# Review of a minibinder design against lipoate--protein ligase

The target is lipoate--protein ligase from Thermoprotei, possibly a single domain of it: MHVLYSEKKMRKGLMRVKVETDEQRVIQSITITGDFFLLPEDALWKLEERLKGAKLERNEIIKKIEQVFEETGAIVVGSTPQEIAEVILEAREP

The starting design is a 66-residue minibinder: GEYYYRYYAVKLEYDEKTGLVLVYAWESPNSPPMIEEYEVEDVDDQVLEMAKQGKWFAPERIYFNQ

Computed backbone of the complex, before any changes:
């Protein structure tokens, strides 16, 4: 089990990501926090759940994020879907 | 500082006087909202359009006691 962290300054505050992966870089859990609103209220939880089982690589992460936004009609205020993907993909062991 | 990712209701507004997008977020129906201000350049066009429409994100049977 690898625990990875990322932190990125945004236009108005901070975004932090904690990712736990197995040896094959498959996401076991992910927590996304920061100075943003992801709407509707349950969209962030759905995104975190959808990312479980995904491989931590660019194409798969972007695809999962796009799927959740399309399926839920979610919007984000204070960030962008692209920034969320970037912060996840930048996660590193401390 | 803790960050809040849960809310009872959120309203988006566009304030024409200041040119700001406002996010009103209630943690409960009986509390005053937290208010966050964003410059137009810091939000997606989709968010700005929703703010101009006064879009709400809330449970279907929500009533505020204000």
């Amino acid at each position: 089990m690898h625990v990875l962290y990322s932190e990125k300054k945004m236009r108005k505050g901070l975004m932090r990501v904690k990712v736990e992966t197995d040896e094959q870089r498959v996401i076991q859990s992910i927590t996304i926090t920061g100075d943003f609103f992801l709407l509707p209220e349950d969209a962030l939880w759905k995104l975190e759940e959808r990312l479980k089982g995904a491989k931590l690589e660019r194409n798969e992460i972007i695809k999962k994020i796009e799927q959740v936004f399309e399926e839920t009609g979610a919007i984000v205020v204070g960030s962008t879907p692209q920034e969320i993907a970037e912060v996840i993909l930048e996660a590193r062991e401390p | 500082g803790e960050y809040y990712y849960r809310y009872y209701a959120v309203k988006l507004e566009y304030d024409e006087k200041t040119g700001l997008v406002l996010v009103y977020a209630w943690e409960s129906p009986n509390s005053p909202p937290m208010i966050e201000e964003y410059e137009v350049e810091d939000v997606d066009d989709q968010v700005l359009e929703m703010a101009k429409q006064g879009k709400w994100f809330a449970p279907e049977r929500i009533y505020f006691n204000q």

Every structure and outcome here is computed, and none comes from a binding measurement.

The site spans exposed hydrophobic strand residues of the target, Phe37, Leu39, Ile75 and Val77, with Arg11 and Lys12 in a neighbouring loop and Glu41 in a helix. The starting binder lays its sheet against Phe37 and Leu39 and its helix against Ile75. Each trial makes one replacement in the incumbent, the best design so far, and is judged against it.

Trial 1. Valine 43 to phenylalanine changes a binder loop residue that only grazes the target's Val77. My guess from the prediction is that it weakens binding. The variant has no reliable placement on the target, so no new contacts can be read. The loop may lack room for a ring here, and Val43 stays.

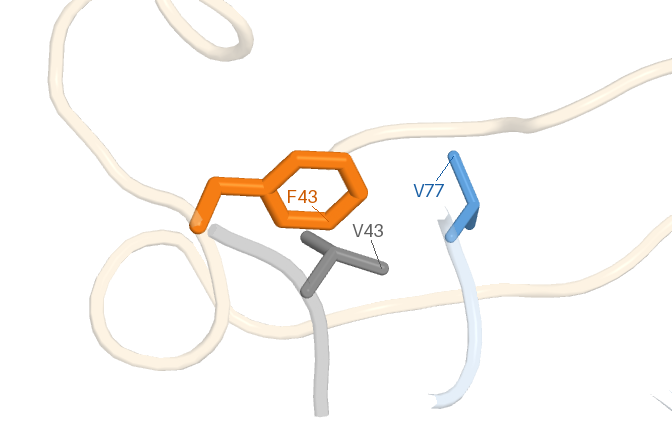
Valine 43 to phenylalanine beside the target's Val77, with the old side chain gray, the new one orange and target residues blue. Each close-up shows one of several predicted models, with close polar atoms joined by dashes; some don't hold up in repeat predictions, and the text doesn't count them.

Trial 2. Alanine 25 to methionine lengthens a side chain on the binder's second strand that rests against the target's Phe37. The binder bearing it is predicted to underperform the incumbent, and Ala25 is kept. The model cannot settle on a bound arrangement. Alanine probably lets the target's ring lie close to the sheet, in space that methionine would occupy.

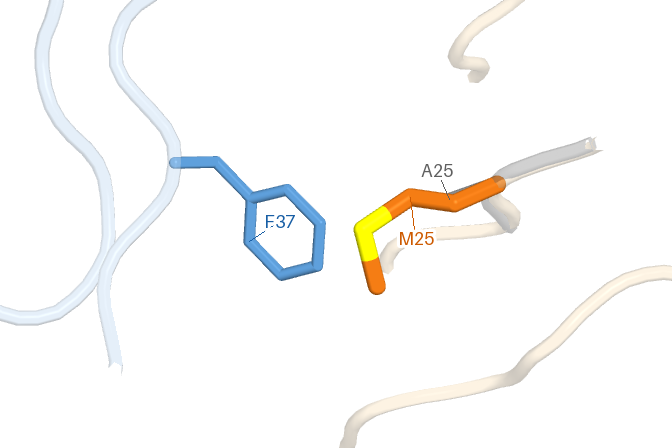
Alanine 25 to methionine near the target's Phe37, with the variant laid onto the earlier design's pose.

Trial 3. Aspartate 44 to tyrosine alters a binder loop residue that brushes the target's Thr80 and Pro81. Predicted binding strength seems far higher than for the incumbent, and the variant takes its place. Tyr44 packs against the target's Ile75, Val76, Thr80 and Pro81 and forms a hydrogen bond to the backbone of Val76. The ring likely covers surface that aspartate could not reach, while the hydrogen bond helps fix its position.

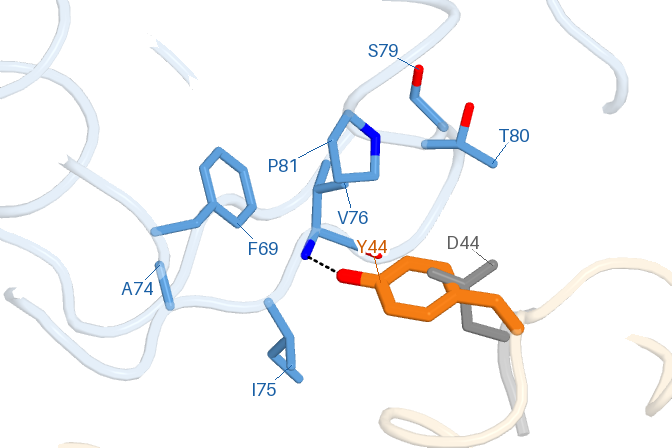
Aspartate 44 to tyrosine among target residues including Ile75, Val76, Thr80 and Pro81.

Trial 4. Glutamine 46 to lysine changes a residue in the binder's helix that leans on the target's Ile75. Predicted affinity goes up, and Lys46 joins Tyr44 in the incumbent. Lysine touches the same isoleucine, so the contacts do not explain the gain. Its longer hydrocarbon stem may cover Ile75 better, or its charge may suit the acidic surroundings.

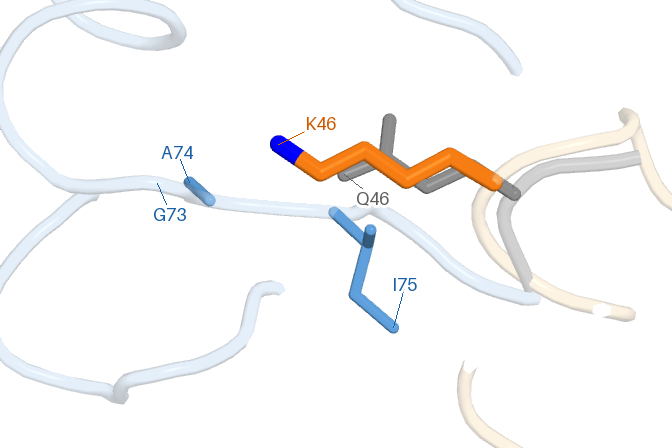
Glutamine 46 to lysine beside the target's Gly73, Ala74 and Ile75.

Trial 5. Aspartate 42 to glutamine affects a binder loop residue that packs against the target's Arg11 and forms a salt bridge with it. This variant of the incumbent is predicted to be a much weaker binder and is dropped. No trustworthy complex emerges. Glutamine is both neutral and longer, so either charge or fit could be responsible.

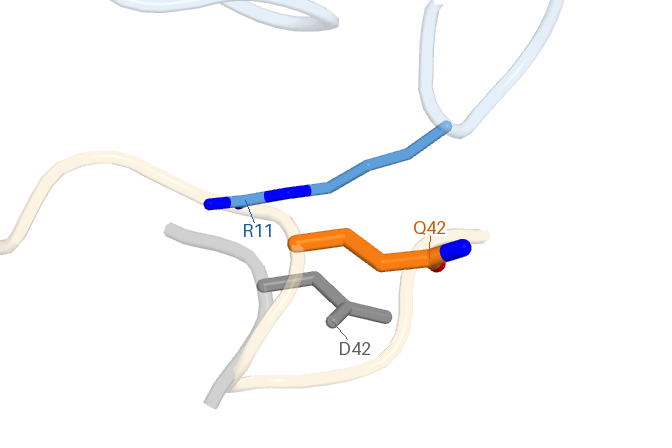
Aspartate 42 to glutamine near the target's Arg11.

Trial 6. Alanine 25 to histidine puts a polar ring where the binder's methyl group meets the target's Phe37. My guess, on the computed result, is that it greatly weakens binding, so alanine remains. The binder's placement is again uncertain. Histidine and methionine differ in chemistry but are both much larger than alanine, which points to a shortage of space.

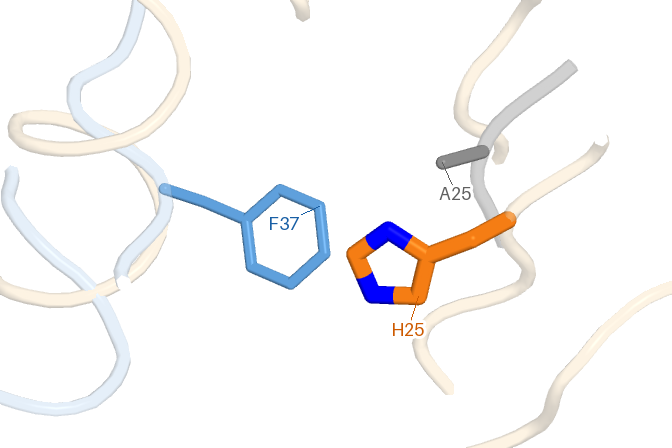
Alanine 25 to histidine near the target's Phe37, with the variant superimposed on the earlier design's pose.

Trial 7. Tyrosine 44 to glutamate exchanges the binder ring that lies on the target's Ile75, Val76, Thr80 and Pro81 and bonds to the Val76 backbone. The binder bearing it is predicted to fall far short of the incumbent, which keeps Tyr44. Glu44 only skims the target's Thr80, Pro81 and Gln82, and the binder shifts. Its Lys46 gains a hydrogen bond to the backbone of the target's Ala74, while its Arg6 loses a backbone hydrogen bond to the target's Glu41. Both acids seen at position 44 fare far worse than tyrosine, suggesting that this patch favors a large, mostly nonpolar group.

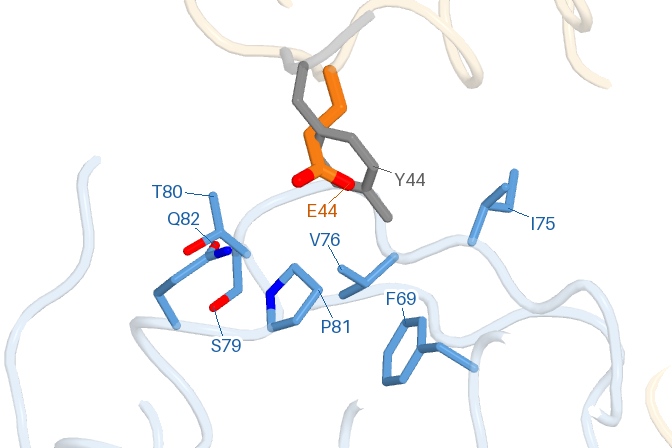
Tyrosine 44 to glutamate among target residues including Ile75, Val76, Thr80, Pro81 and Gln82.

Trial 8. Aspartate 42 to asparagine keeps the size of the binder residue paired with the target's Arg11 but removes its charge. Computed binding strength seems far lower than for the incumbent, and Asp42 stays. The prediction yields no dependable pose. Since asparagine fares poorly too, the lost carboxylate is a likelier cause than glutamine's extra length.

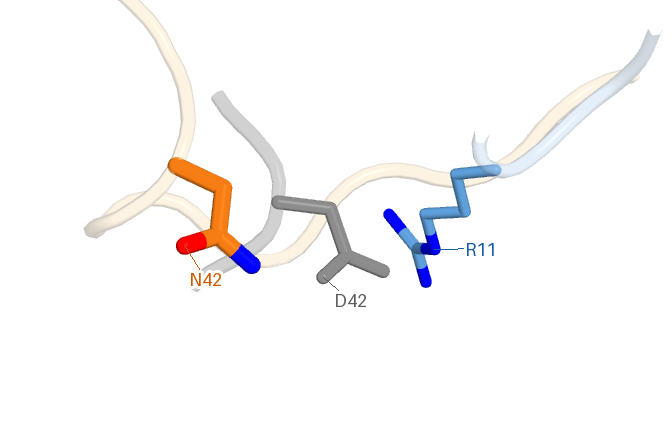
Aspartate 42 to asparagine near the target's Arg11.

Trial 9. Phenylalanine 57 to arginine changes a residue on the binder's fourth strand that packs against the target's Leu39, Pro40 and Ile75. Predicted affinity drops sharply, and the replacement is discarded. The variant cannot be placed with confidence. A flexible, charged side chain is probably a poor substitute for a ring among these nonpolar neighbours.

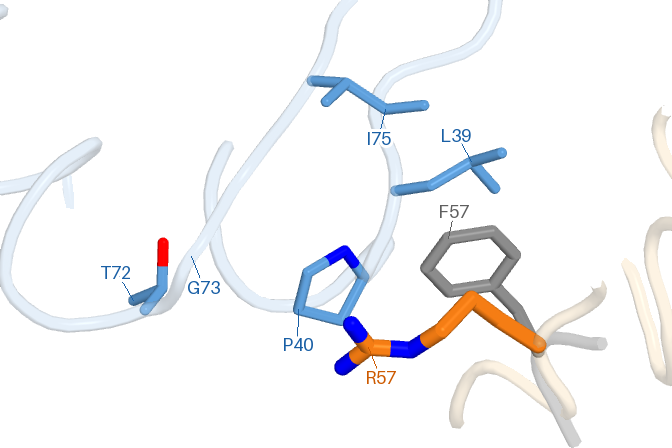
Phenylalanine 57 to arginine among target residues including Leu39, Pro40 and Ile75.

Trial 10. Glutamate 36 to lysine reverses the charge of a residue on the binder's third strand that forms a salt bridge with the target's Lys12 and touches its Phe37. The variant is predicted to be a weaker binder than the incumbent and is set aside. Lys36 still touches Phe37, but the bridge is gone. Elsewhere, the binder's Arg6 trades its backbone hydrogen bond to the target's Glu41 for packing and a salt bridge with that residue. This apparently does not make up for losing the pairing with Lys12.

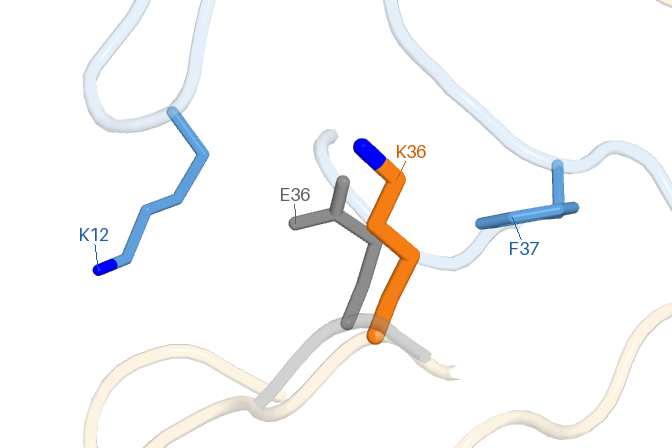
Glutamate 36 to lysine beside the target's Lys12 and Phe37.

Trial 11. Tyrosine 38 to glutamate replaces a ring on the binder's third strand that rests on the target's Lys12, Val77 and Gly78. My guess from the modelling is that binding weakens greatly, and Tyr38 is retained. No convincing bound pose is found. An acid might pair with Lys12, but it presumably cannot cover the valine and glycine as a flat ring does.

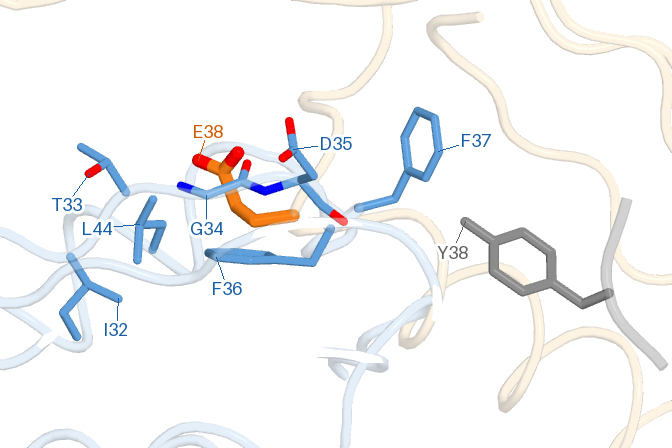
Tyrosine 38 to glutamate, with the variant laid onto the earlier design's pose and target residues Ile32 through Phe37 and Leu44 drawn.

Trial 12. Glutamate 36 to isoleucine puts a hydrophobic side chain where the binder pairs with the target's Lys12 and touches its Phe37. The binder bearing it is expected to underperform the incumbent, so Glu36 stays. Ile36 keeps the Phe37 contact without the salt bridge. The binder's Tyr5 picks up the target's Phe36, but its Val23 leaves the target's Val77 and its Arg6 loses the backbone hydrogen bond to Glu41. Neutral and positive replacements both lose ground, which suggests that the acid itself matters.

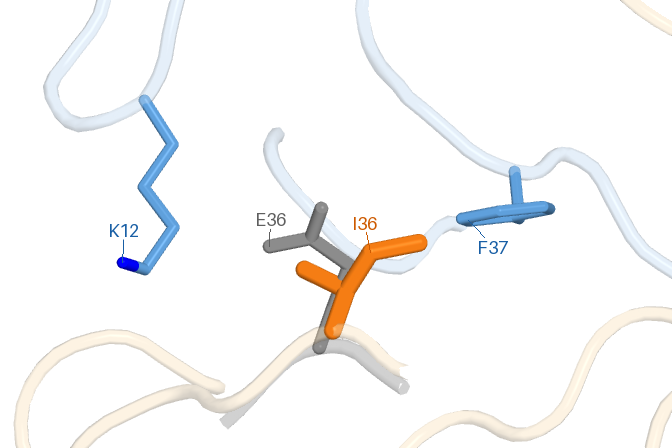
Glutamate 36 to isoleucine beside the target's Lys12 and Phe37.

Trial 13. Proline 59 to arginine changes a binder loop residue with no lasting contact to the target. Modelled binding strength seems higher than for the incumbent, and Arg59 is carried forward with Tyr44 and Lys46. Arginine makes no lasting contact either. However, the binder's Tyr3 now forms a hydrogen bond with the target's Glu49 and its Tyr5 packs on the target's Trp45, while its Asp42 loses the salt bridge to Arg11. The benefit looks indirect, perhaps arising from a freer loop or from added positive charge facing an acidic target helix.

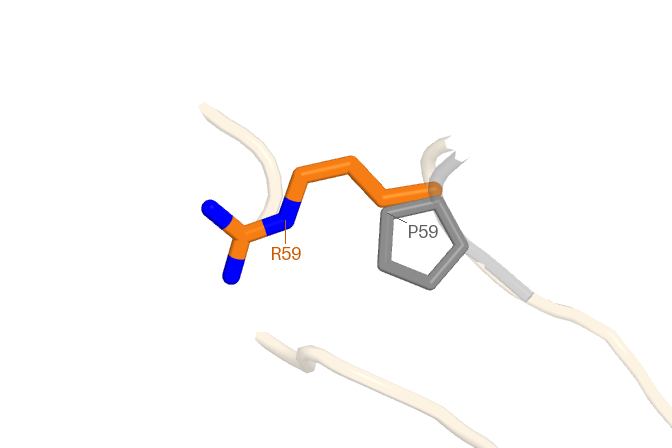
Proline 59 to arginine, with no target residue close enough to be drawn.

Trial 14. Phenylalanine 57 to leucine puts a smaller nonpolar side chain where the binder meets the target's Leu39, Pro40 and Ile75. Predicted affinity falls steeply, and Phe57 stays. The model offers no credible complex. Taken with the arginine result, this suggests that the ring's size and shape matter, and that hydrophobic character alone is insufficient.

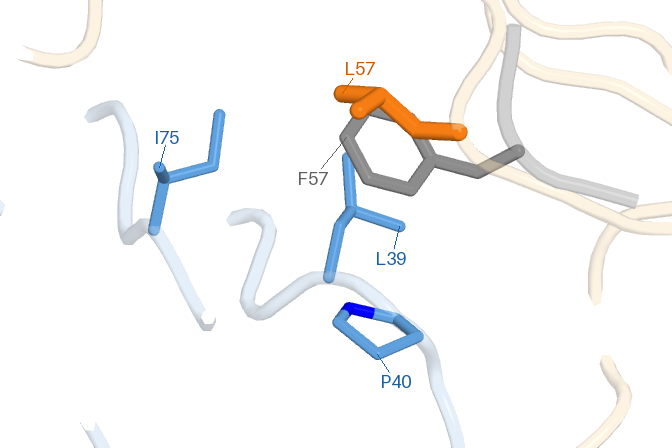
Phenylalanine 57 to leucine beside the target's Leu39, Pro40 and Ile75.

Trial 15. Aspartate 42 to glutamine is tried in the incumbent carrying Arg59, where the binder's Asp42 packs on the target's Arg11 and makes a backbone hydrogen bond with it. The variant is predicted to be a much weaker binder and is not kept. Gln42 holds the hydrogen bond but loses the packing. The binder's Arg59 gains a salt bridge with the target's Glu41, and its Val10 reaches the target's Phe37. Meanwhile, its Tyr3, Tyr5 and Arg6 lose their respective interactions with the target's Glu49, Trp45 and Glu41. Aspartate is thus preferred even without a steady salt bridge, possibly because its charge still attracts Arg11 or supports the loop's shape.

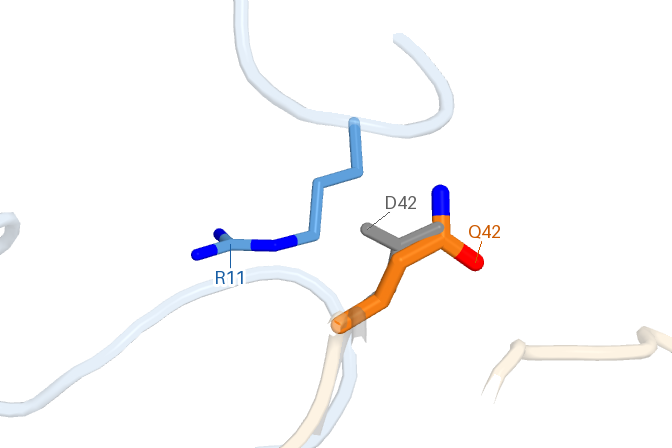
Aspartate 42 to glutamine near the target's Arg11, in the design carrying Arg59.

Trial 16. Methionine 50 to asparagine shortens a residue in the binder's helix that packs on the target's Ile75. My guess from the calculation is that it severely weakens binding, and Met50 remains. Asn50 still touches Ile75, but the pose moves. The binder's Tyr3 and Tyr5 come off the target's Trp45, and Tyr3 loses its hydrogen bond to Glu49. A short amide probably seats the helix less well on isoleucine than methionine does.

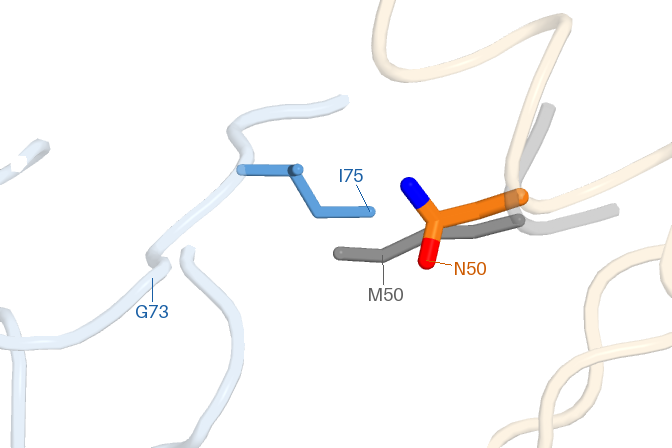
Methionine 50 to asparagine beside the target's Gly73 and Ile75.

The best design overall comes from trial 13 and carries Tyr44, Lys46 and Arg59. Its interface is modelled with confidence, and its predicted binding is far better than that of the starting design.

Its sequence is: GEYYYRYYAVKLEYDEKTGLVLVYAWESPNSPPMIEEYEVEDVYDKVLEMAKQGKWFARERIYFNQ

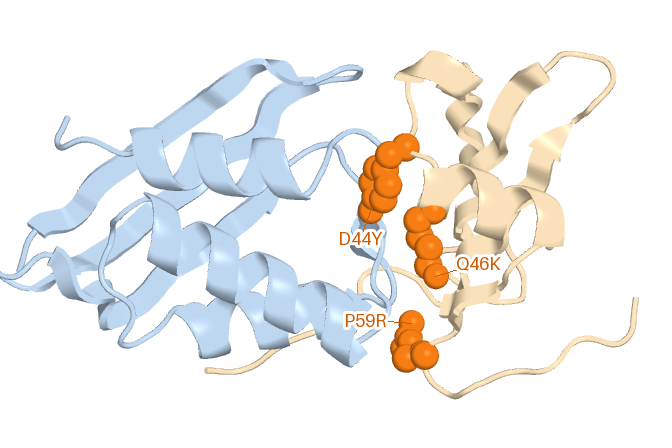
The whole final complex, with the target pale blue, the binder pale orange and the side chains that differ from the start as orange spheres.

The predictions favor a binder that covers this target's hydrophobic strands with well-fitted side chains. On the binder, that means tyrosine at 44 against the target's Ile75, Val76, Thr80 and Pro81, phenylalanine at 57 over Leu39, Pro40 and Ile75, tyrosine at 38 over Lys12, Val77 and Gly78, and methionine at 50 on Ile75. Binder position 25 does best small, opposite the target's Phe37. Along the target's basic loop, the predictions favor the binder's Glu36 facing Lys12 and its Asp42 facing Arg11. The binder's Lys46 and Arg59 also help, for less certain reasons. Its Tyr3, Tyr5, Arg6 and Tyr7 meet the target helix bearing Glu41, Trp45 and Glu49, though no trial replaces them. The changes to avoid, by these predictions, are added bulk at binder positions 25 and 43, loss of the acids at 36 and 42, loss of the rings at 38, 44 and 57, and a short polar side chain at 50.